The target was a RidA family protein from an unclassified Streptomyces.

Target sequence: MERSTVNPWPWSVELGYSQGQLVRGQDRTLYCSGQGAMGEDGKPRHADDMGAQLALAVDNLEAVLEEAGMTLAHLVRLTVYTTDVDRLFEHYGVLAARLGAARVAPATTMLGVTRLALPELMVELEGTAVA

Starting antibody Fv, numbered sequentially along each chain: VH: EVQLQESGPSLVKPSQTLSLTCSVTGDPLIIDYWSWIRKFPGNKLEYMGYIFYSGRTHYHPSLKSRISITRDTSKNQYYLQLNSVTTEDTATYYCARGIMKYWGQGTSVTVSS VL: DIVLTQSPATLSVTPGDSVSLSCRASQSVDYVLHWYQQKSHESPRLLIKYVTQRLSGIPSRFSGSGSGTDFTLSINSVETEDFGMYFCQQGFSSPYTFGGGTKLEIK

A model of the two together, with the target as the first chain:
Amino acid sequence: MERSTVNPWPWSVELGYSQGQLVRGQDRTLYCSGQGAMGEDGKPRHADDMGAQLALAVDNLEAVLEEAGMTLAHLVRLTVYTTDVDRLFEHYGVLAARLGAARVAPATTMLGVTRLALPELMVELEGTAVA
Amino acid sequence: EVQLQESGPSLVKPSQTLSLTCSVTGDPLIIDYWSWIRKFPGNKLEYMGYIFYSGRTHYHPSLKSRISITRDTSKNQYYLQLNSVTTEDTATYYCARGIMKYWGQGTSVTVSS
Amino acid sequence: DIVLTQSPATLSVTPGDSVSLSCRASQSVDYVLHWYQQKSHESPRLLIKYVTQRLSGIPSRFSGSGSGTDFTLSINSVETEDFGMYFCQQGFSSPYTFGGGTKLEIK
């Protein structure tokens, strides 16, 4: 498998994501369900705490990847859904630190939404990984 | 590359308003936040607050009643106003971008009669 | 507010020594901890972001480690240009805060 970043413009590199991810000859593709700040009991955690929710959402995304024999380094696509874009950007370092440690810069979209499926949730991560 | 430069008075009298400008040049990002930080005598750094690209601001709670951070996107300028200054506001003031990867040179401000 | 406590306040060393600077947070900041260097009459310079991620142009003798509440900046074989102030800073929770600094000085 070969993968490369596609960046016609340089500005997204400083934000920690790629304008595109080109993949050739992958063996496996994993489509992850959206991951929010859910405990193992299926209950939302960290109401009103964007930073803690984002940290747990990343942990949950990692757990799904690990179950499939993958890591954050295998992410090629990430969609971030949030009920408050400004609060998410205030805490974006939580996600950026983890992606930077994995040396991965997925093609990323961030969207503000009216609400997530559970009213306590403020952020949800949807990943696609390849190997 | 992105460059930041602070400008404003070096001397302000107590009870007046300190007004500083951060001029940004180079290739600035559209989606980012722009911060004001000050360094007191004795090397203590204080993160004063920021303005986000959306216009949303966040201020240190101890400053919230006297601070205003604003911008003029047409001029690529960001502004700090600090009302009712005292000698305790004597510091070097910096503007910075993002996680403070890019800093201005700093401007020394003395509050004195 | 999250308090960052840096220790020691002053490190006196000879060029060539290896040193470790500590930063302890009053509560978890996850991995959102940054290290700055400030030399006399200069602006702060970001050395390491997100605990371990060295910025371009920063010498490889600088490295960072830790997570949660305990963080370390390590300098292998201190050079004369390394003397100055070092600050940690958390960006996990507002208000963002700095540590009180460690002064690295020649013995």

All structures and binding effects reported here were predicted by computation, and none was measured.

The first candidate changed L:tyrosine 50 to asparagine and L:serine 93 to aspartate, and scored far below the starting design. (H: and L: mark the antibody's heavy and light chains; unprefixed residues are the target's.) L:Tyr50 had lain against Gly93, Ala96 and Ala97, whereas L:Ser93 only grazed His91. The candidate could not be placed reliably on the target. Asparagine may cover that helical patch poorly, but the added charge could also have been responsible.

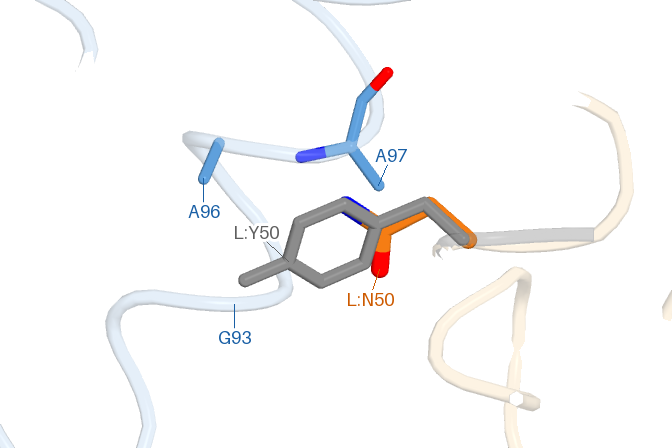
L:tyrosine 50 to asparagine, overlaid on the earlier pose by Gly93, Ala96 and Ala97, with the old side chain gray, the new orange and the target blue. Each close-up shows one of several predicted models, with close polar atoms joined by dashes; the text goes by what most predictions agree on, which may be fewer bonds.

Changing H:tyrosine 50 to lysine and L:tyrosine 50 to phenylalanine caused severe underperformance in silico. No dependable pose emerged. The light-chain edit removed only a hydroxyl, while the heavy-chain edit replaced a ring near Glu90 with a flexible, charged side chain.

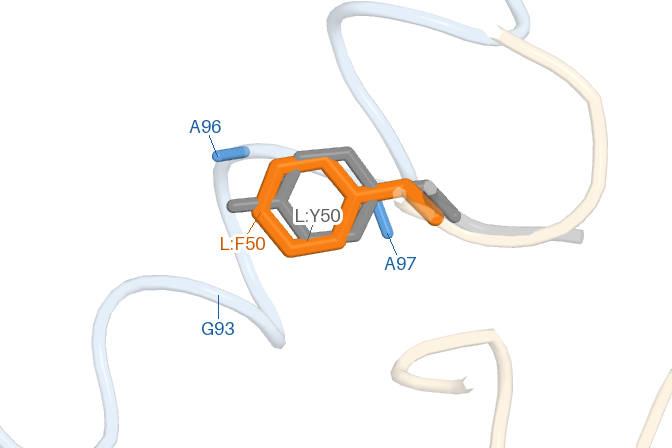
L:tyrosine 50 to phenylalanine beside Gly93, Ala96 and Ala97.

On its own, H:tyrosine 50 to lysine was expected to reduce affinity sharply. The binding mode was again uncertain, so this edit sufficed to account for the preceding result. The tyrosine's faint contact with Glu90 did not explain so large an effect; its ring may have supported the shape of the binding site.

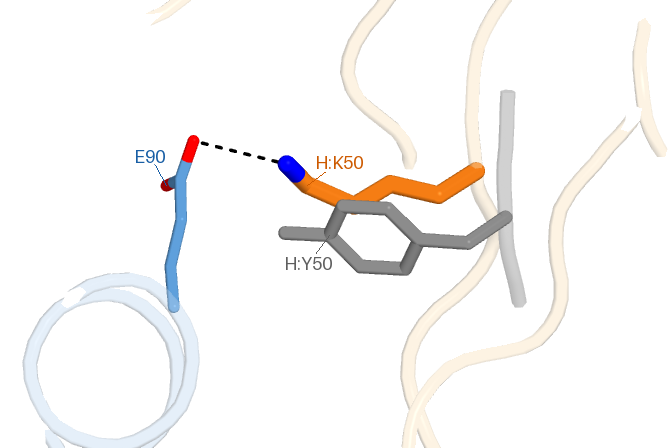
H:tyrosine 50 to lysine near Glu90.

A candidate combining H:isoleucine 31 to leucine, H:arginine 56 to lysine and L:aspartate 30 to serine scored level with the starting design. H:Leu31 lost the contact with Phe89. H:Lys56 still rested on Asp86 but lacked the arginine's salt bridges to Asp84 and Asp86, and L:Ser30 gave up the bridge to Arg98. L:Phe92 also left Gly51. These contacts appeared dispensable, perhaps because water competes for exposed charges. The edits were not retained.

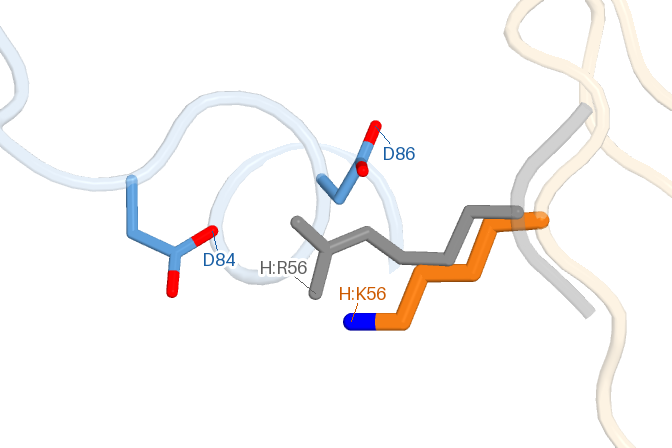
H:arginine 56 to lysine beside Asp84 and Asp86.

With H:isoleucine 31 to tryptophan and H:tyrosine 50 to lysine, binding was predicted to be much weaker. H:Ile31 had packed against Phe89, but this candidate had no credible pose. Since the lysine had done as much alone, the tryptophan could not be judged.

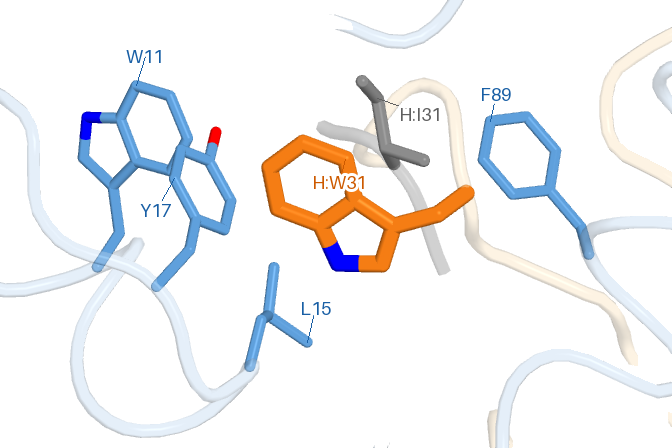
H:isoleucine 31 to tryptophan among Trp11, Leu15, Tyr17 and Phe89.

The next candidate carried H:phenylalanine 52 to glycine, H:arginine 56 to phenylalanine and L:tyrosine 50 to tryptophan, and scored far lower. The edits removed a ring from Asp86 and Phe89, took a positive charge from Asp84 and Asp86, and enlarged the side chain facing Gly93. Any of these might have left the pose unresolved.

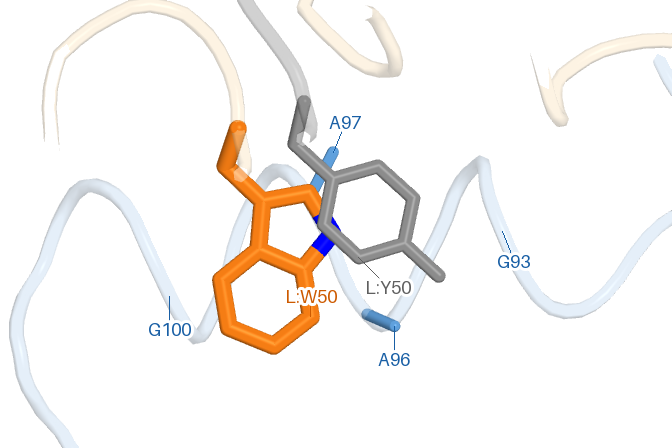
L:tyrosine 50 to tryptophan by Gly93, Ala96, Ala97 and Gly100.

Pairing H:aspartate 27 to phenylalanine with L:tyrosine 50 to leucine was expected to reduce affinity greatly. The complex could not be modelled with confidence. H:Asp27 had made no lasting target contact, so suspicion fell on L:Leu50, whose branched shape may fit glycine and alanines less well than a flat ring. An effect on the heavy-chain loop remained possible.

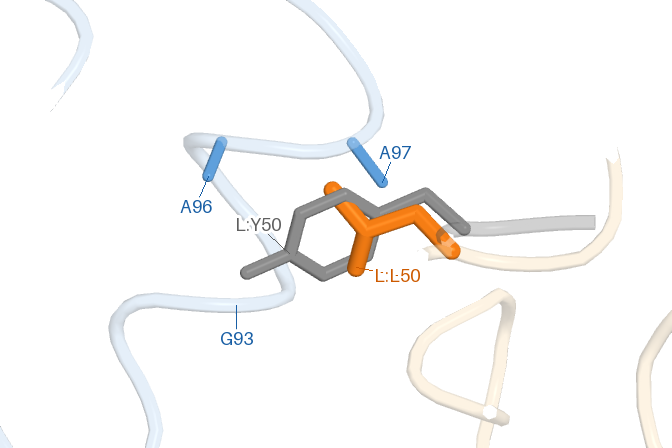
L:tyrosine 50 to leucine beside Gly93, Ala96 and Ala97.

Together, H:phenylalanine 52 to tyrosine, H:arginine 56 to threonine and L:tyrosine 96 to aspartate underperformed by a wide margin in silico. L:Tyr96 had hydrogen-bonded to the backbone of Glu90. No reliable pose was found, plausibly because the edits added a negative charge and removed a positive one opposite an acidic surface. The starting sequence remained the working design.

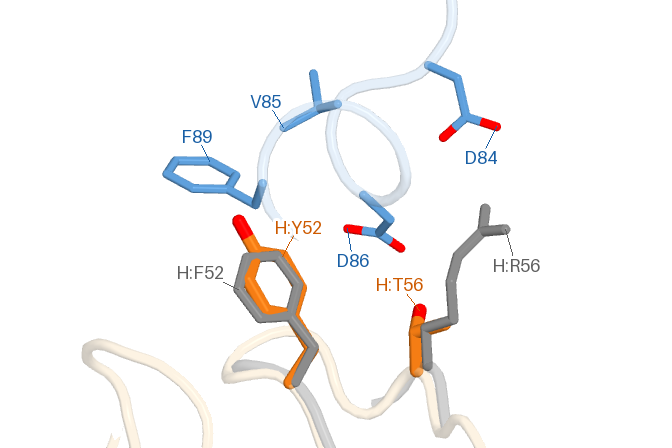
H:phenylalanine 52 to tyrosine and H:arginine 56 to threonine, overlaid on the earlier pose near Asp84, Val85, Asp86 and Phe89.

The single edit H:tyrosine 33 to phenylalanine was predicted to tighten binding. The tyrosine, in the first heavy-chain loop, had no persistent contact, whereas H:Phe33 packed against Phe89, and H:Phe52 lost its contact with Asp86. Removing the hydroxyl probably let the ring settle against a nonpolar neighbour. This became the working design.

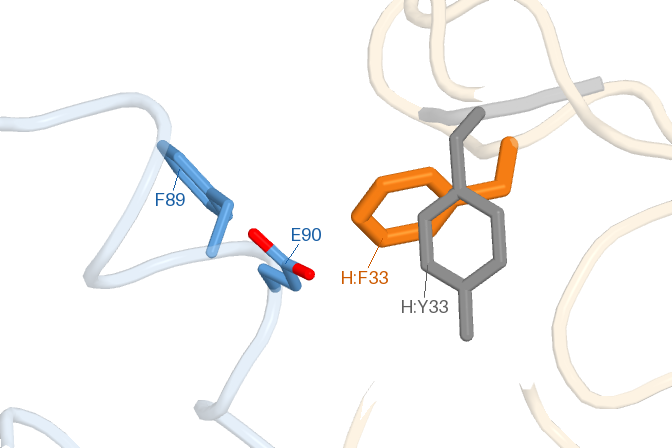
H:tyrosine 33 to phenylalanine near Phe89 and Glu90.

Changing H:phenylalanine 52 to tryptophan and L:tyrosine 96 to histidine gave a candidate that scored below the working design. H:Trp52 kept the contact with Phe89, but the shorter L:His96 only brushed Glu90 and lost the backbone hydrogen bond. H:Phe33 also left Phe89. New packing by H:Asp32 on Leu15, H:Tyr53 on Phe89 and H:His58 on Glu90 apparently did not compensate.

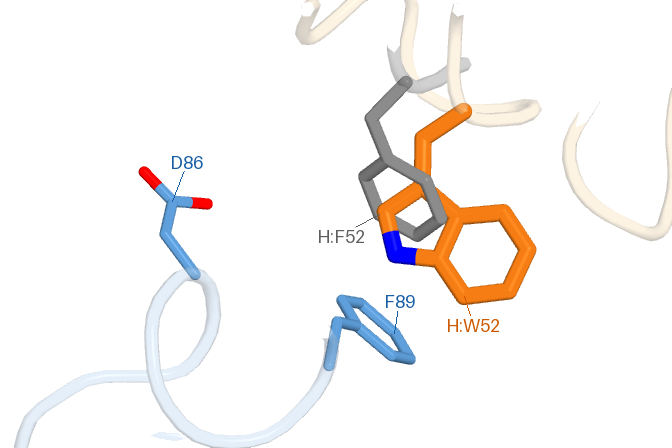
H:phenylalanine 52 to tryptophan beside Asp86 and Phe89.

A candidate with H:leucine 29 to phenylalanine and H:phenylalanine 52 to leucine outperformed the working design in silico. H:Phe29 made no stable contact where the leucine had touched Trp11 and Leu15, and H:Leu52 packed on Asp86 instead of Phe89. H:Tyr50 now packed against Glu90 and hydrogen-bonded to it, while H:Arg56 lost its bridge to Asp86 and approached the like-charged Arg87. Closer engagement of Glu90 may have driven the gain, though neither edit was isolated. Both were carried forward.

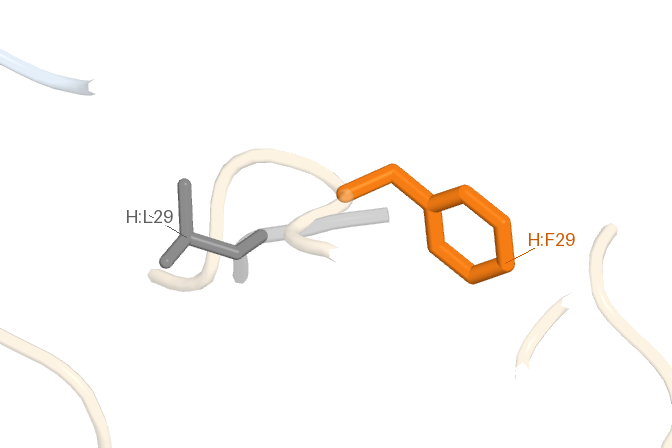
H:leucine 29 to phenylalanine, with the old binder overlaid on the new pose and no target residue near enough to draw.

The combination of H:arginine 56 to lysine, L:aspartate 30 to histidine and L:tyrosine 96 to arginine was expected to enhance affinity. H:Lys56 kept the Asp86 packing and a salt bridge with Glu90, lost the bridge to Asp84, and no longer crowded Arg87. Both it and H:Leu52 gained packing on Glu90. L:His30 rested on Ala55, whereas the aspartate had by then only skimmed Val94, and L:Arg96 preserved the bond to the Glu90 backbone. Better charge matching was a plausible cause, although the lysine had been part of a neutral combination earlier. All three edits entered the working design.

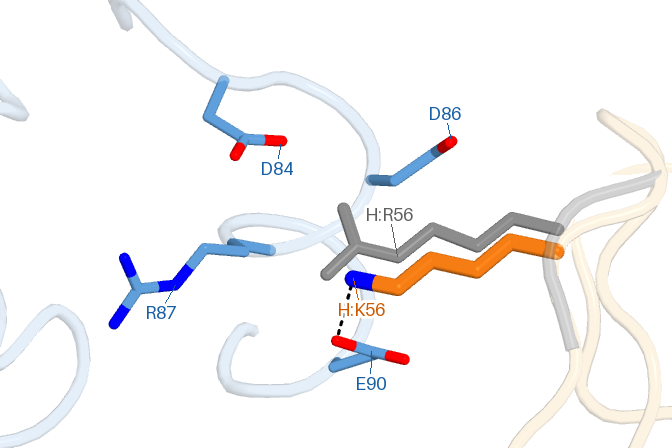
H:arginine 56 to lysine among Asp84, Asp86, Arg87 and Glu90.

Changing H:tyrosine 50 to serine was predicted to weaken binding markedly. Serine, presumably too short, lost both the hydrogen bond and the packing with Glu90, and H:Leu52 and H:Lys56 stopped packing there too. H:His58 took up contacts with Glu90 and L:Tyr31 with Arg98, without making up the loss.

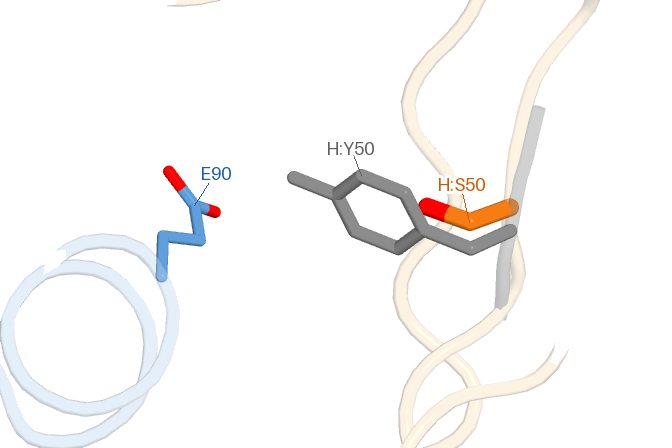
H:tyrosine 50 to serine near Glu90.

With H:tyrosine 50 to histidine, expected affinity was essentially unchanged. Histidine kept both interactions with Glu90. L:Arg96 gained a salt bridge to that residue as H:Lys56 lost its contacts there, and H:Tyr102 stopped packing on Glu14. Set beside lysine and serine, this suggested that the position needed a ring able to hydrogen-bond. The tyrosine was kept.

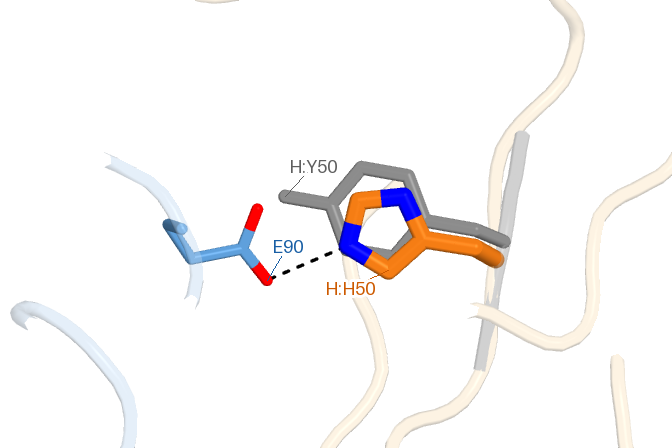
H:tyrosine 50 to histidine beside Glu90.

A candidate with L:valine 32 to glutamine, L:tyrosine 50 to threonine and L:glutamine 53 to histidine scored far below the working design. L:Val32 had covered Gly93 and Val94, next to L:Tyr50, while L:Gln53 had bonded to the Ala97 backbone and touched Gly100. No trustworthy pose remained, probably because the edits disturbed the fit along one largely nonpolar helix.

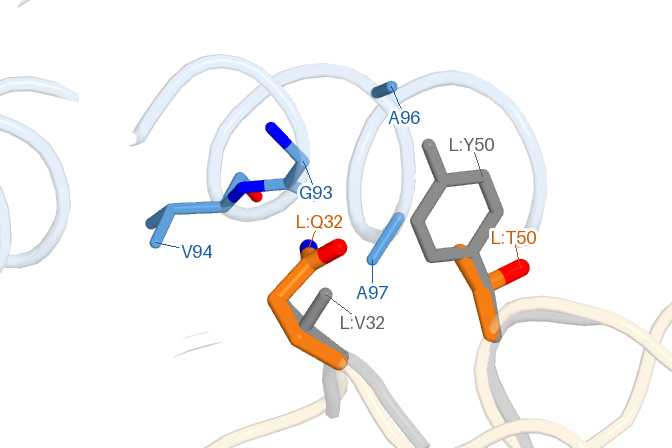
L:valine 32 to glutamine and L:tyrosine 50 to threonine, overlaid on the earlier pose by Gly93, Val94, Ala96 and Ala97.

Alone, H:isoleucine 31 to leucine made no appreciable difference in silico. Leucine packed on Phe89 as isoleucine had, suggesting that either branched shape suited the site. The working design was unchanged.

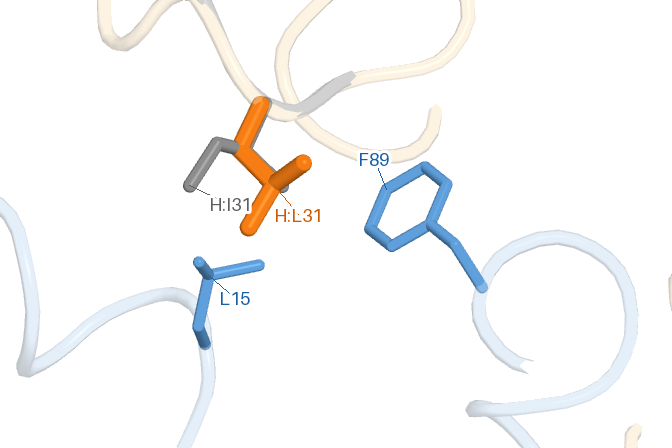
H:isoleucine 31 to leucine near Leu15 and Phe89.

The best design carried H:Phe29, H:Phe33, H:Leu52, H:Lys56, L:His30 and L:Arg96, and was predicted to bind far more tightly than the start. In its confidently modelled complex, H:Phe29 lay against Trp11 and Glu14, and H:Phe33 against Glu90.

Final sequence: VH: EVQLQESGPSLVKPSQTLSLTCSVTGDPFIIDFWSWIRKFPGNKLEYMGYILYSGKTHYHPSLKSRISITRDTSKNQYYLQLNSVTTEDTATYYCARGIMKYWGQGTSVTVSS VL: DIVLTQSPATLSVTPGDSVSLSCRASQSVHYVLHWYQQKSHESPRLLIKYVTQRLSGIPSRFSGSGSGTDFTLSINSVETEDFGMYFCQQGFSSPRTFGGGTKLEIK

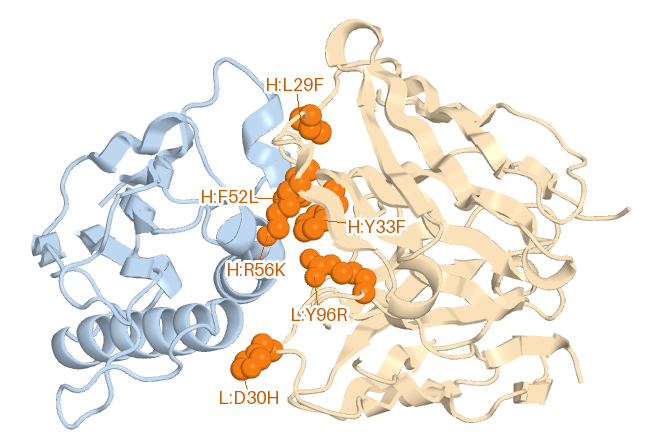
The final complex, with the target pale blue, the binder pale orange and the changed side chains as orange spheres.

Overall, the predictions favored a binder that enclosed Glu90, with a hydrogen-bonding ring at H:50, nonpolar packing from H:Phe33 and H:Leu52, a positive charge at H:56 and a long hydrogen-bond donor at L:96. Phe89 accepted isoleucine or leucine at H:31. H:Ser54 bonded to Asp86, and H:Lys101 and H:Tyr102 held Glu14, though these residues were never varied. Along the helix from Gly93 to Gly100, the models favored keeping L:Val32, L:Tyr50 and L:Gln53; every candidate replacing L:Tyr50 fared much worse, but always alongside other edits. The clearest choices to avoid were lysine or serine at H:50. More tentatively, the predictions disfavored short or acidic residues at L:96 and a bulky side chain at H:52.